The target is the toxin RelG: MYKIIFTQRALKDWEKLSRENQNRIAKKLKEYAEEPLKYARKLINPKIGTYRFRIGDYRVIFDVNGENIVILRIGHRKEIYK

The starting antibody Fv, numbered sequentially along each chain: VH: EVQLVESGGGLIQPGGSLRLSCAASGFTFPFTAMSWVRQAPGKGLEWVSVIVADFAIQYADSVKGRFTISRDNSKNTLYLQMSSLRAEDTAVYYCARGRSGTMHYWGQGTMVTVSS VL: DIQMTQSPFTLSASVGDRVTITCRASQSIGNDLNWYQQKPGKAPKLLIYAASSLLSGVPSRFSGSESGTDFTLTISSLQPEDFATYYCQQNYNTQYTFGQGTKVEIK

A model of the two together, with the target as the first chain:
Amino acid sequence: MYKIIFTQRALKDWEKLSRENQNRIAKKLKEYAEEPLKYARKLINPKIGTYRFRIGDYRVIFDVNGENIVILRIGHRKEIYK
Amino acid sequence: EVQLVESGGGLIQPGGSLRLSCAASGFTFPFTAMSWVRQAPGKGLEWVSVIVADFAIQYADSVKGRFTISRDNSKNTLYLQMSSLRAEDTAVYYCARGRSGTMHYWGQGTMVTVSS
Amino acid sequence: DIQMTQSPFTLSASVGDRVTITCRASQSIGNDLNWYQQKPGKAPKLLIYAASSLLSGVPSRFSGSESGTDFTLTISSLQPEDFATYYCQQNYNTQYTFGQGTKVEIK
């Protein structure tokens, strides 16, 4: 089972989210973490990370390091790639 | 009106187990970052663990594999399950809360003594 | 891990003195540095976050500054209630290491 780790940048992103979005993203992250590569898409230009999860209009950018899912960024699709 | 109240400390023999609790009130608990920080008698502060929401967790190297942080959002309670306790784990244990690892609020601590 | 090295370990001062405490990070941490005050038998209390931002309600005699990996807490005119132990703590990553502490004692 994969362990989820936040970077400090991901924690700051998380704290800016509304409680409603935090709840939605938390439920999906726990589900996706059981089989992360099943739900992930590899980024073509991985400037901010290797993989992403899509959760509605939100994106979770992450790397995989051993059995760790290292969350790098969390944000709205219109803002996260800037 | 933020309040954090630790409990569950006591005297335990080396190799034993103990669960600490931190009852939280005065803020929206479920998705916050919460930490445990300890202080051995006469010594400095040592960060122990952090949990963000109920799933993103980090530990200090000194406690990895022996301590488990968790939370019960229905009870607004943070936990620290300690096992394989050693004399060097003797400390006052604080729970703490804040933004992005800045710890704005602290409980008053609970004492754990690991002694033969 | 990021190590935080405080100096001095102990500092003796009189009421009215200017007090300076330093903390050095083992790597660049930007301004991700907090200062805490702790009195005997009490929990720590946040004073300064983001290296130099004073928490609301903390007296203006406290200030923080940074130069590279060196961080400084200054008390411009020491008051009787300022005799305490002070800790720096980095929040650059999610392993939130503390300095060893600086005890400010009455001379």
């Amino acid at each position: 089972m994969y362990k989820i780790i936040f970077t400090q940048r991901a924690l700051k992103d998380w704290e800016k989210l509304s409680r409603e979005n935090q709840n939605r993203i938390a439920k999906k992250l726990k589900e996706y973490a059981e089989e992360p590569l099943k739900y992930a898409r590899k980024l073509i230009n991985p400037k901010i990370g290797t993989y992403r999860f899509r959760i509605g209009d939100y994106r979770v950018i992450f790397d995989v390091n051993g059995e760790n899912i290292v969350i790098l960024r969390i944000g709205h699709r219109k803002e996260i790639y800037k | 009106e933020v309040q954090l109240v630790e409990s569950g400390g006591g005297l335990i023999q080396p190799g034993g187990s103990l669960r600490l609790s931190c009852a939280a009130s005065g803020f929206t608990f479920p998705f916050t970052a919460m930490s445990w920080v300890r202080q051995a008698p006469g010594k400095g502060l040592e960060w122990v663990s952090v949990i963000v929401a109920d799933f993103a967790i980090q530990y200090a190297d000194s406690v990895k594999g022996r301590f488990t942080i968790s939370r019960d959002n229905s009870k607004n309670t943070l936990y620290l399950q300690m096992s394989s306790l050693r004399a060097e784990d003797t400390a006052v244990y604080y729970c703490a809360r804040g933004r992005s690892g800045t710890m704005h609020y602290w409980g008053q601590g609970t004492m754990v003594t690991v002694s033969s | 891990d990021i190590q935080m090295t405080q100096s001095p370990f102990t500092l003796s001062a009189s009421v009215g003195d200017r007090v300076t405490i330093t903390c050095r990070a083992s790597q660049s941490i930007g301004n991700d540095l907090n200062w805490y005050q702790q009195k005997p038998g009490k929990a720590p209390k946040l004073l300064i976050y983001a290296a130099s931002s004073l928490l609301s309600g903390v007296p203006s005699r406290f200030s923080g500054s940074e130069s590279g990996t060196d961080f400084t807490l200054t008390i411009s005119s020491l008051q009787p209630e300022d005799f305490a132990t002070y800790y720096c703590q980095q929040n650059y990553n999610t392993q939130y290491t503390f300095g060893q502490g600086t005890k400010v004692e009455i001379k």

Every structure and binding outcome here is a computed prediction, not a measurement.

## Variant 1: heavy Q58N

Heavy Gln58, in CDR-H2, rests against target Ile5. Shortening it to Asn leaves predicted affinity about the same, so the starting design remains the running best. Asn58 only grazes Ile5 and heavy Ala56 loses target Ile4, which suggests that neither contact is decisive.

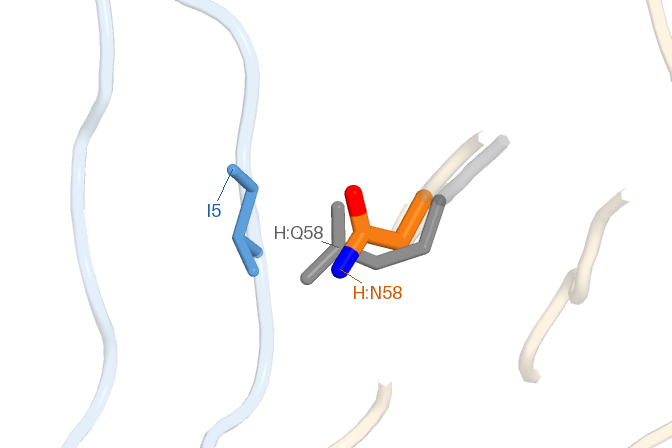
Heavy Q58N beside target Ile5, with the old side chain gray, the new one orange and the target blue. Throughout, dashed lines are the polar contacts of just the one model drawn; only those that persist from model to model count as bonds in the text.

## Variant 2: heavy A33P+D54S+G98V+S100D

Heavy Ala33 brushes target Leu11 and heavy Gly98 brushes Glu15. Heavy Asp54 forms a salt bridge with target Lys30, while heavy Ser100 hydrogen-bonds to Gln8 and Glu15 and touches Lys12.

Predicted affinity is far lower. Pro33 presses against Leu11, but Ser54 loses the salt bridge and Asp100 puts a negative charge beside Glu15. Both electrostatic effects could hurt, though neither is isolated.

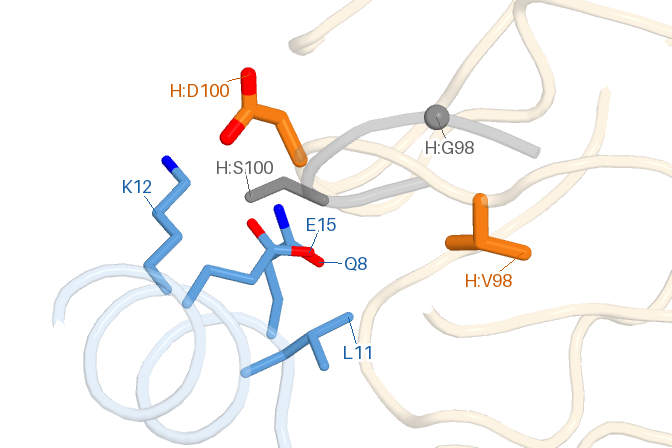
Heavy S100D and G98V with target Gln8, Leu11, Lys12 and Glu15.

## Variant 3: heavy G98L

Heavy Gly98, in CDR-H3, has no side chain and only skims target Glu15. With Leu there, predicted affinity is higher, and this becomes the running best.

Leu98 and heavy Ala33 both settle against target Leu11, so better burial of that hydrophobic helix residue is the likely gain. Light Asp32 also switches its salt bridge from target Lys12 to Arg9 and hydrogen-bonds to Gln8.

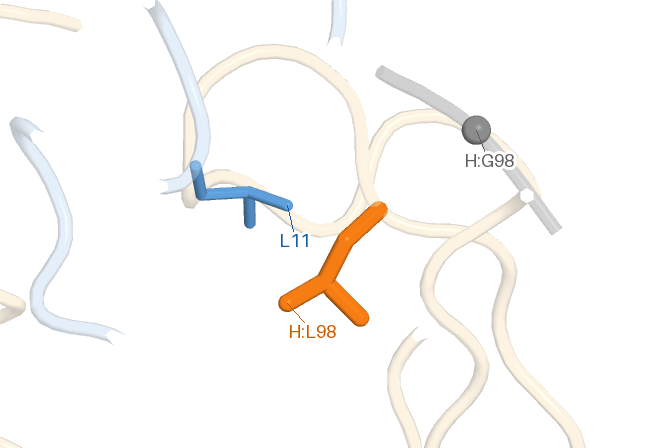
Heavy G98L next to target Leu11.

## Variant 4: heavy A53Y+A56M+L98K, light N91T

Heavy Ala53 grazes target Trp14, heavy Ala56 touches Ile4 and Phe6, heavy Leu98 covers Leu11, and light Asn91 lies against Gln8.

The model finds this variant much less likely to bind and cannot place it reliably. Crowding in CDR-H2 or a charge beside Leu11 could be responsible, but there are no dependable contacts to check.

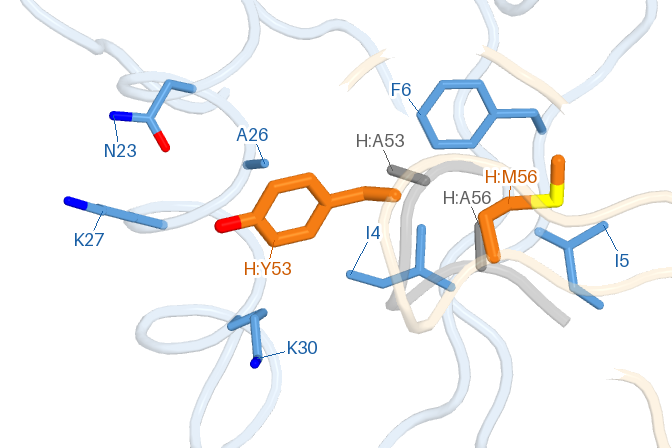
Heavy A56M and A53Y with target Ile4, Ile5, Phe6, Asn23, Ala26, Lys27 and Lys30.

## Variant 5: heavy F31I+V52I+F55R, light D32G

Heavy Phe31 contacts target Trp14, Arg19, Gln22 and Asn23, and heavy Val52 meets Phe6, Leu11 and Trp14. Heavy Phe55 spans Ile4, Phe6, Trp14, Ala26, Leu29 and Lys30. Light Asp32 bonds to target Gln8 and Arg9.

Predicted affinity drops sharply, and no trustworthy binding arrangement emerges. Arg55 would bring positive charge to a largely hydrophobic patch beside Lys30, a plausible problem, although the other changes may contribute.

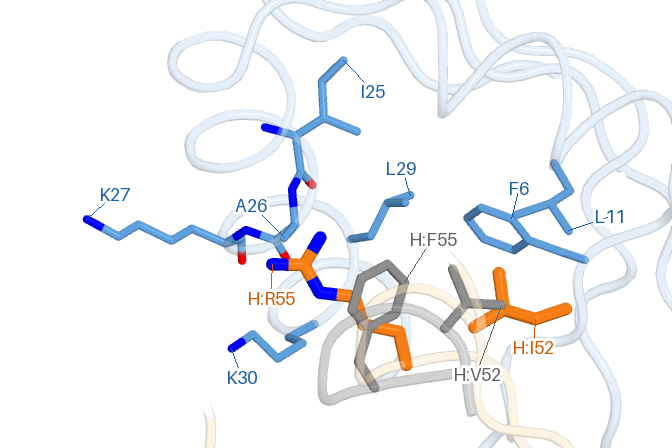
Heavy F55R and V52I, overlaid on the earlier design's pose, near target Phe6, Leu11, Ala26, Leu29 and Lys30.

## Variant 6: heavy I57P

Heavy Ile57 makes a backbone-to-backbone hydrogen bond with Ile4, on a target strand. By the model, Pro makes binding far less likely.

The bond disappears, and heavy Ala56 comes away from target Ile4 and Phe6. Proline has no backbone NH and restricts the chain's shape, so it probably prevents CDR-H2 from pairing with the strand.

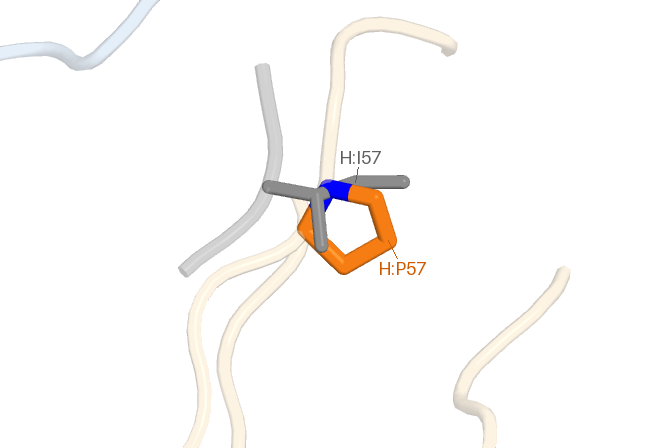
Heavy I57P, with no target residue close enough to be drawn.

## Variant 7: light N91A

Light Asn91, in CDR-L3, sits against target Gln8. Predicted affinity is essentially unchanged with Ala, and the running best stays. Ala91 hardly reaches Gln8 and light Asp32 loses its hydrogen bond there, but light Tyr96 gains contact with Gln8, perhaps compensating.

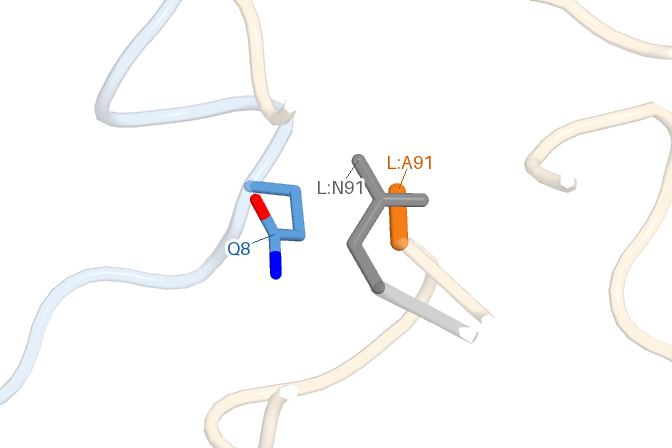
Light N91A beside target Gln8.

## Variant 8: heavy A33I+V52M+L98Y+R99H

Heavy Ala33, Val52 and Leu98 surround target Leu11, with Val52 also touching Phe6 and Trp14. Heavy Arg99 brushes target Glu15.

The variant's predicted affinity is much lower. Ile33 and Tyr98 still meet Leu11, but Met52 does not. Heavy Phe55 loses target Trp14, and the heavy Ile57 backbone bond breaks. The combined bulk may push CDR-H2 out of position.

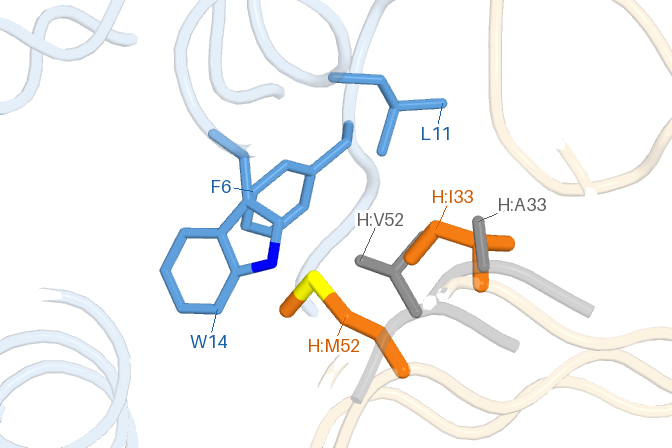
Heavy V52M and A33I with target Phe6, Leu11 and Trp14.

## Variant 9: heavy T28V+F31E+V52L+F55Y

Heavy Thr28 grazes target Arg19. Heavy Phe31, Val52 and Phe55 all touch target Trp14, and the last two also cover Phe6.

Binding is far less likely, by the model, and the antibody shifts on the target. Val28 and Glu31 make no lasting contact, Leu52 misses Trp14, and Tyr55 lies against Ala26 and Lys27. Heavy Ala53 and Ala56 now meet Trp14, but apparently cannot make up for the disrupted packing.

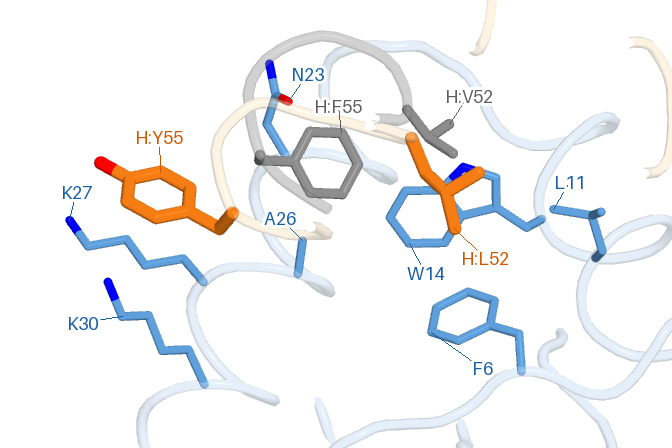
Heavy F55Y and V52L, with the old binder overlaid on the new pose, near target Phe6, Leu11, Trp14, Ala26 and Lys27.

## Variant 10: heavy F55V+A56G+Q58N, light D32E

Heavy Phe55 fills the patch between target Phe6 and the Ala26 helix. Heavy Ala56 touches target Ile4 and Phe6, heavy Gln58 touches Ile5, and light Asp32 bonds to Gln8 and Arg9.

Predicted affinity rises, making this the running best. Val55 keeps Phe6, Ala26 and Lys30, Gly56 only skims the strand, and heavy Ala53 closes onto Trp14. Light Glu32 hydrogen-bonds to Gln8 and forms a salt bridge with Lys12, while heavy Ser100 and light Asn91 gain hydrogen bonds to Gln8.

A slimmer CDR-H2 may seat better. Q58N alone was neutral, but the credit cannot be divided among these changes.

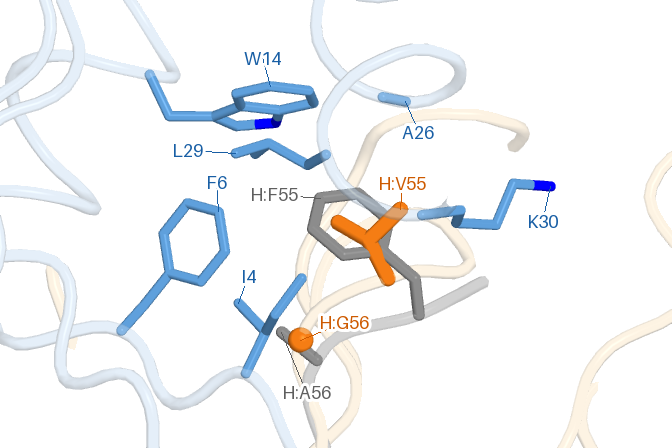
Heavy F55V and A56G with target Ile4, Phe6, Trp14, Ala26, Leu29 and Lys30.

## Variant 11: heavy G56T

Heavy Gly56 lightly touches target Ile4 and Phe6. Thr here gives a much lower predicted affinity.

Thr56 does contact Phe6, but heavy Val55 loses Phe6 and Lys30, and the heavy Ile57 backbone bond is gone. Since Ala and Gly both allow that bond, a larger, branched side chain probably disturbs the close approach to the strand.

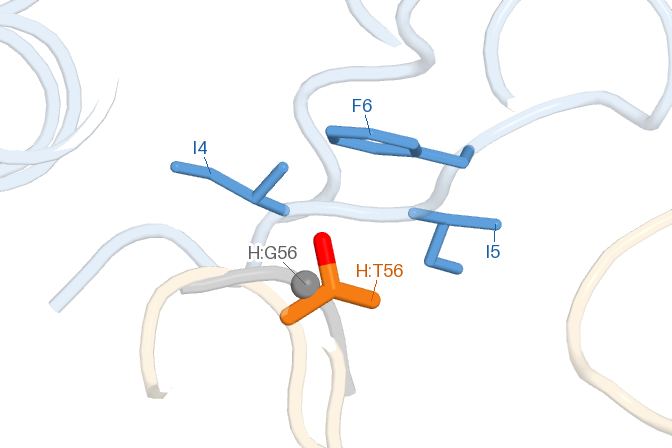
Heavy G56T near target Ile4, Ile5 and Phe6.

## Variant 12: heavy V55F, light L55Q+N91A+Y96R

Heavy Val55 touches target Phe6, Ala26 and Lys30, whereas light Leu55 has no stable target contact. Light Asn91 hydrogen-bonds to target Gln8, and light Tyr96 grazes Leu11.

This combination is much less likely to bind, by the model. Heavy Phe55 regains its broad footprint and light Arg96 bonds to the target Phe6 backbone. However, the heavy Ile57 backbone bond, light 91's hydrogen bond and light Glu32's salt bridge are lost. Phe55 allowed strand pairing earlier, so it cannot simply be blamed.

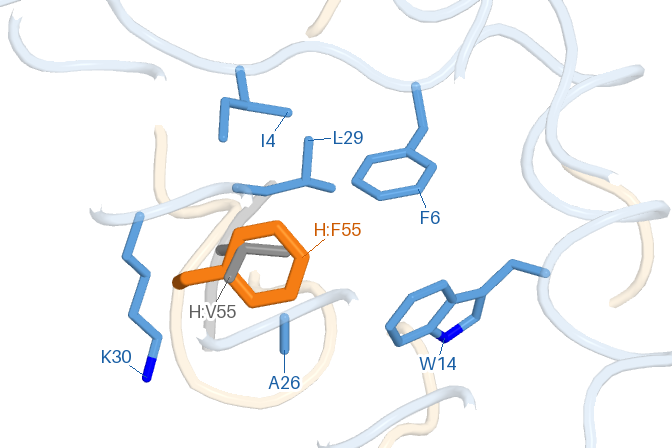
Heavy V55F with target Ile4, Phe6, Trp14, Ala26, Leu29 and Lys30.

## Variant 13: heavy T28I

Heavy Thr28, in CDR-H1, leans on target Arg19. Ile makes little difference to predicted affinity and is not carried forward. It keeps the same contact, suggesting that the hydroxyl is dispensable.

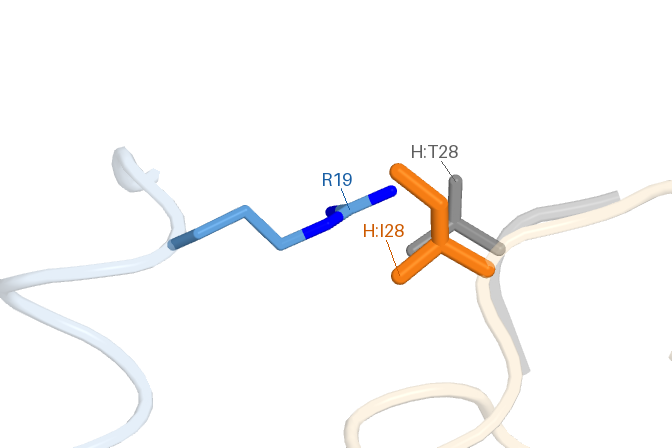
Heavy T28I beside target Arg19.

## Variant 14: heavy P30E, light N91V+N93S+Y96R

Heavy Pro30 has no persistent target contact. Light Asn91 hydrogen-bonds to target Gln8, light Asn93 brushes Gln8, and light Tyr96 brushes Leu11.

Predicted affinity is higher, and the variant becomes the running best. Val91 rests against Gln8 and Arg96 hydrogen-bonds to it, while Glu30 and Ser93 stay clear of the target. Heavy Arg99 gains a salt bridge with target Glu15 as light Glu32 loses its own with Lys12.

The new polar contacts may explain the gain. Y96R also appeared in variant 12, bonding elsewhere, so its value may depend on its neighbors.

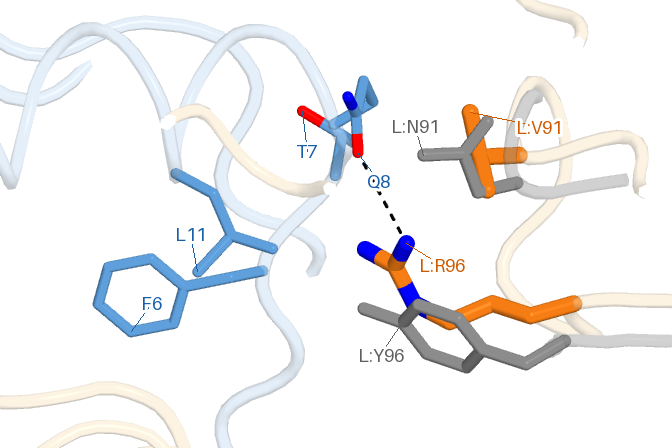
Light Y96R and N91V with target Phe6, Thr7, Gln8 and Leu11.

## Variant 15: heavy A53P+D54N+G101E+T102L

Heavy Ala53 touches target Trp14, and heavy Asp54 pairs with Lys30. Heavy Gly101 hydrogen-bonds through its backbone to target Gln8, which heavy Thr102 grazes.

Predicted affinity falls steeply, with no reliable placement on the target. Removing the salt bridge, stiffening CDR-H2 or crowding Gln8 could each contribute.

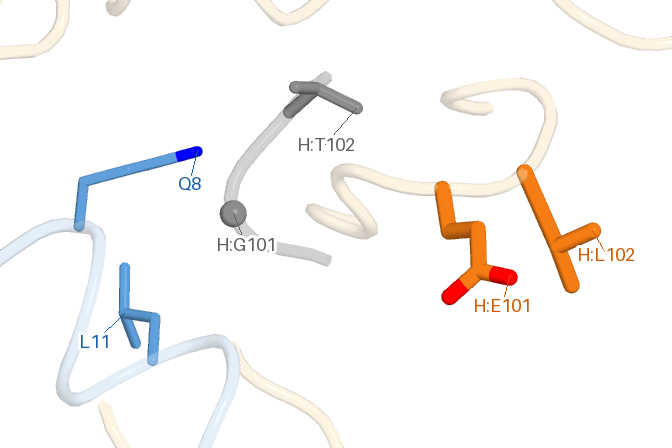
Heavy G101E and T102L, overlaid on the earlier design's pose, near target Gln8 and Leu11.

## What the predictions favor

Variant 14 is the best overall, with a confidently modelled interface and far higher predicted affinity than the start. It carries heavy P30E+F55V+A56G+Q58N+G98L and light D32E+N91V+N93S+Y96R.

Its sequence is: VH: EVQLVESGGGLIQPGGSLRLSCAASGFTFEFTAMSWVRQAPGKGLEWVSVIVADVGINYADSVKGRFTISRDNSKNTLYLQMSSLRAEDTAVYYCARLRSGTMHYWGQGTMVTVSS VL: DIQMTQSPFTLSASVGDRVTITCRASQSIGNELNWYQQKPGKAPKLLIYAASSLLSGVPSRFSGSESGTDFTLTISSLQPEDFATYYCQQVYSTQRTFGQGTKVEIK

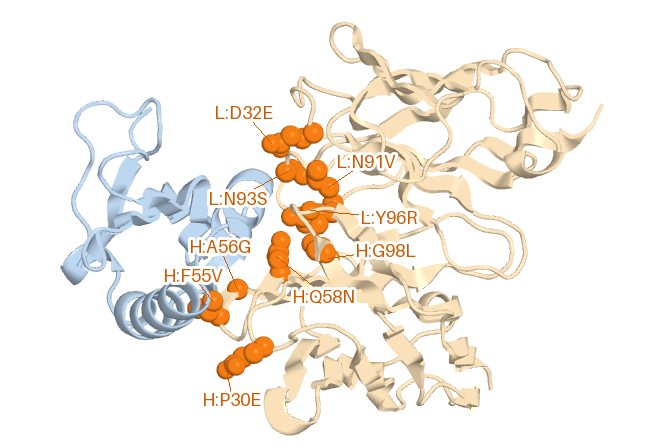
The final complex, with the target pale blue, the binder pale orange and side chains that differ from the start as orange spheres.

The predictions favor backbone pairing between heavy Ile57 and target Ile4, with a small residue at heavy 56. Around target Phe6, Leu11 and Trp14 they favor moderate hydrophobic side chains, such as heavy Val52, Val55 and Leu98, alongside the aromatic heavy Phe31. Leu98 is the only gain isolated by a single change, although its Leu11 contact is not evident in the final model.

On the polar side, the favored design pairs heavy Asp54 with target Lys30 and heavy Arg99 with Glu15. Target Gln8 takes hydrogen bonds from light Arg96 and the backbone of heavy Ser100 and Gly101. Heavy 28 and 58 and light 91 tolerate some variation.

The clearest things to avoid are Pro at heavy 57 and Thr at heavy 56. Combined changes also suggest avoiding an acid beside target Glu15, charges in the hydrophobic patch, and several bulky additions around Leu11 at once.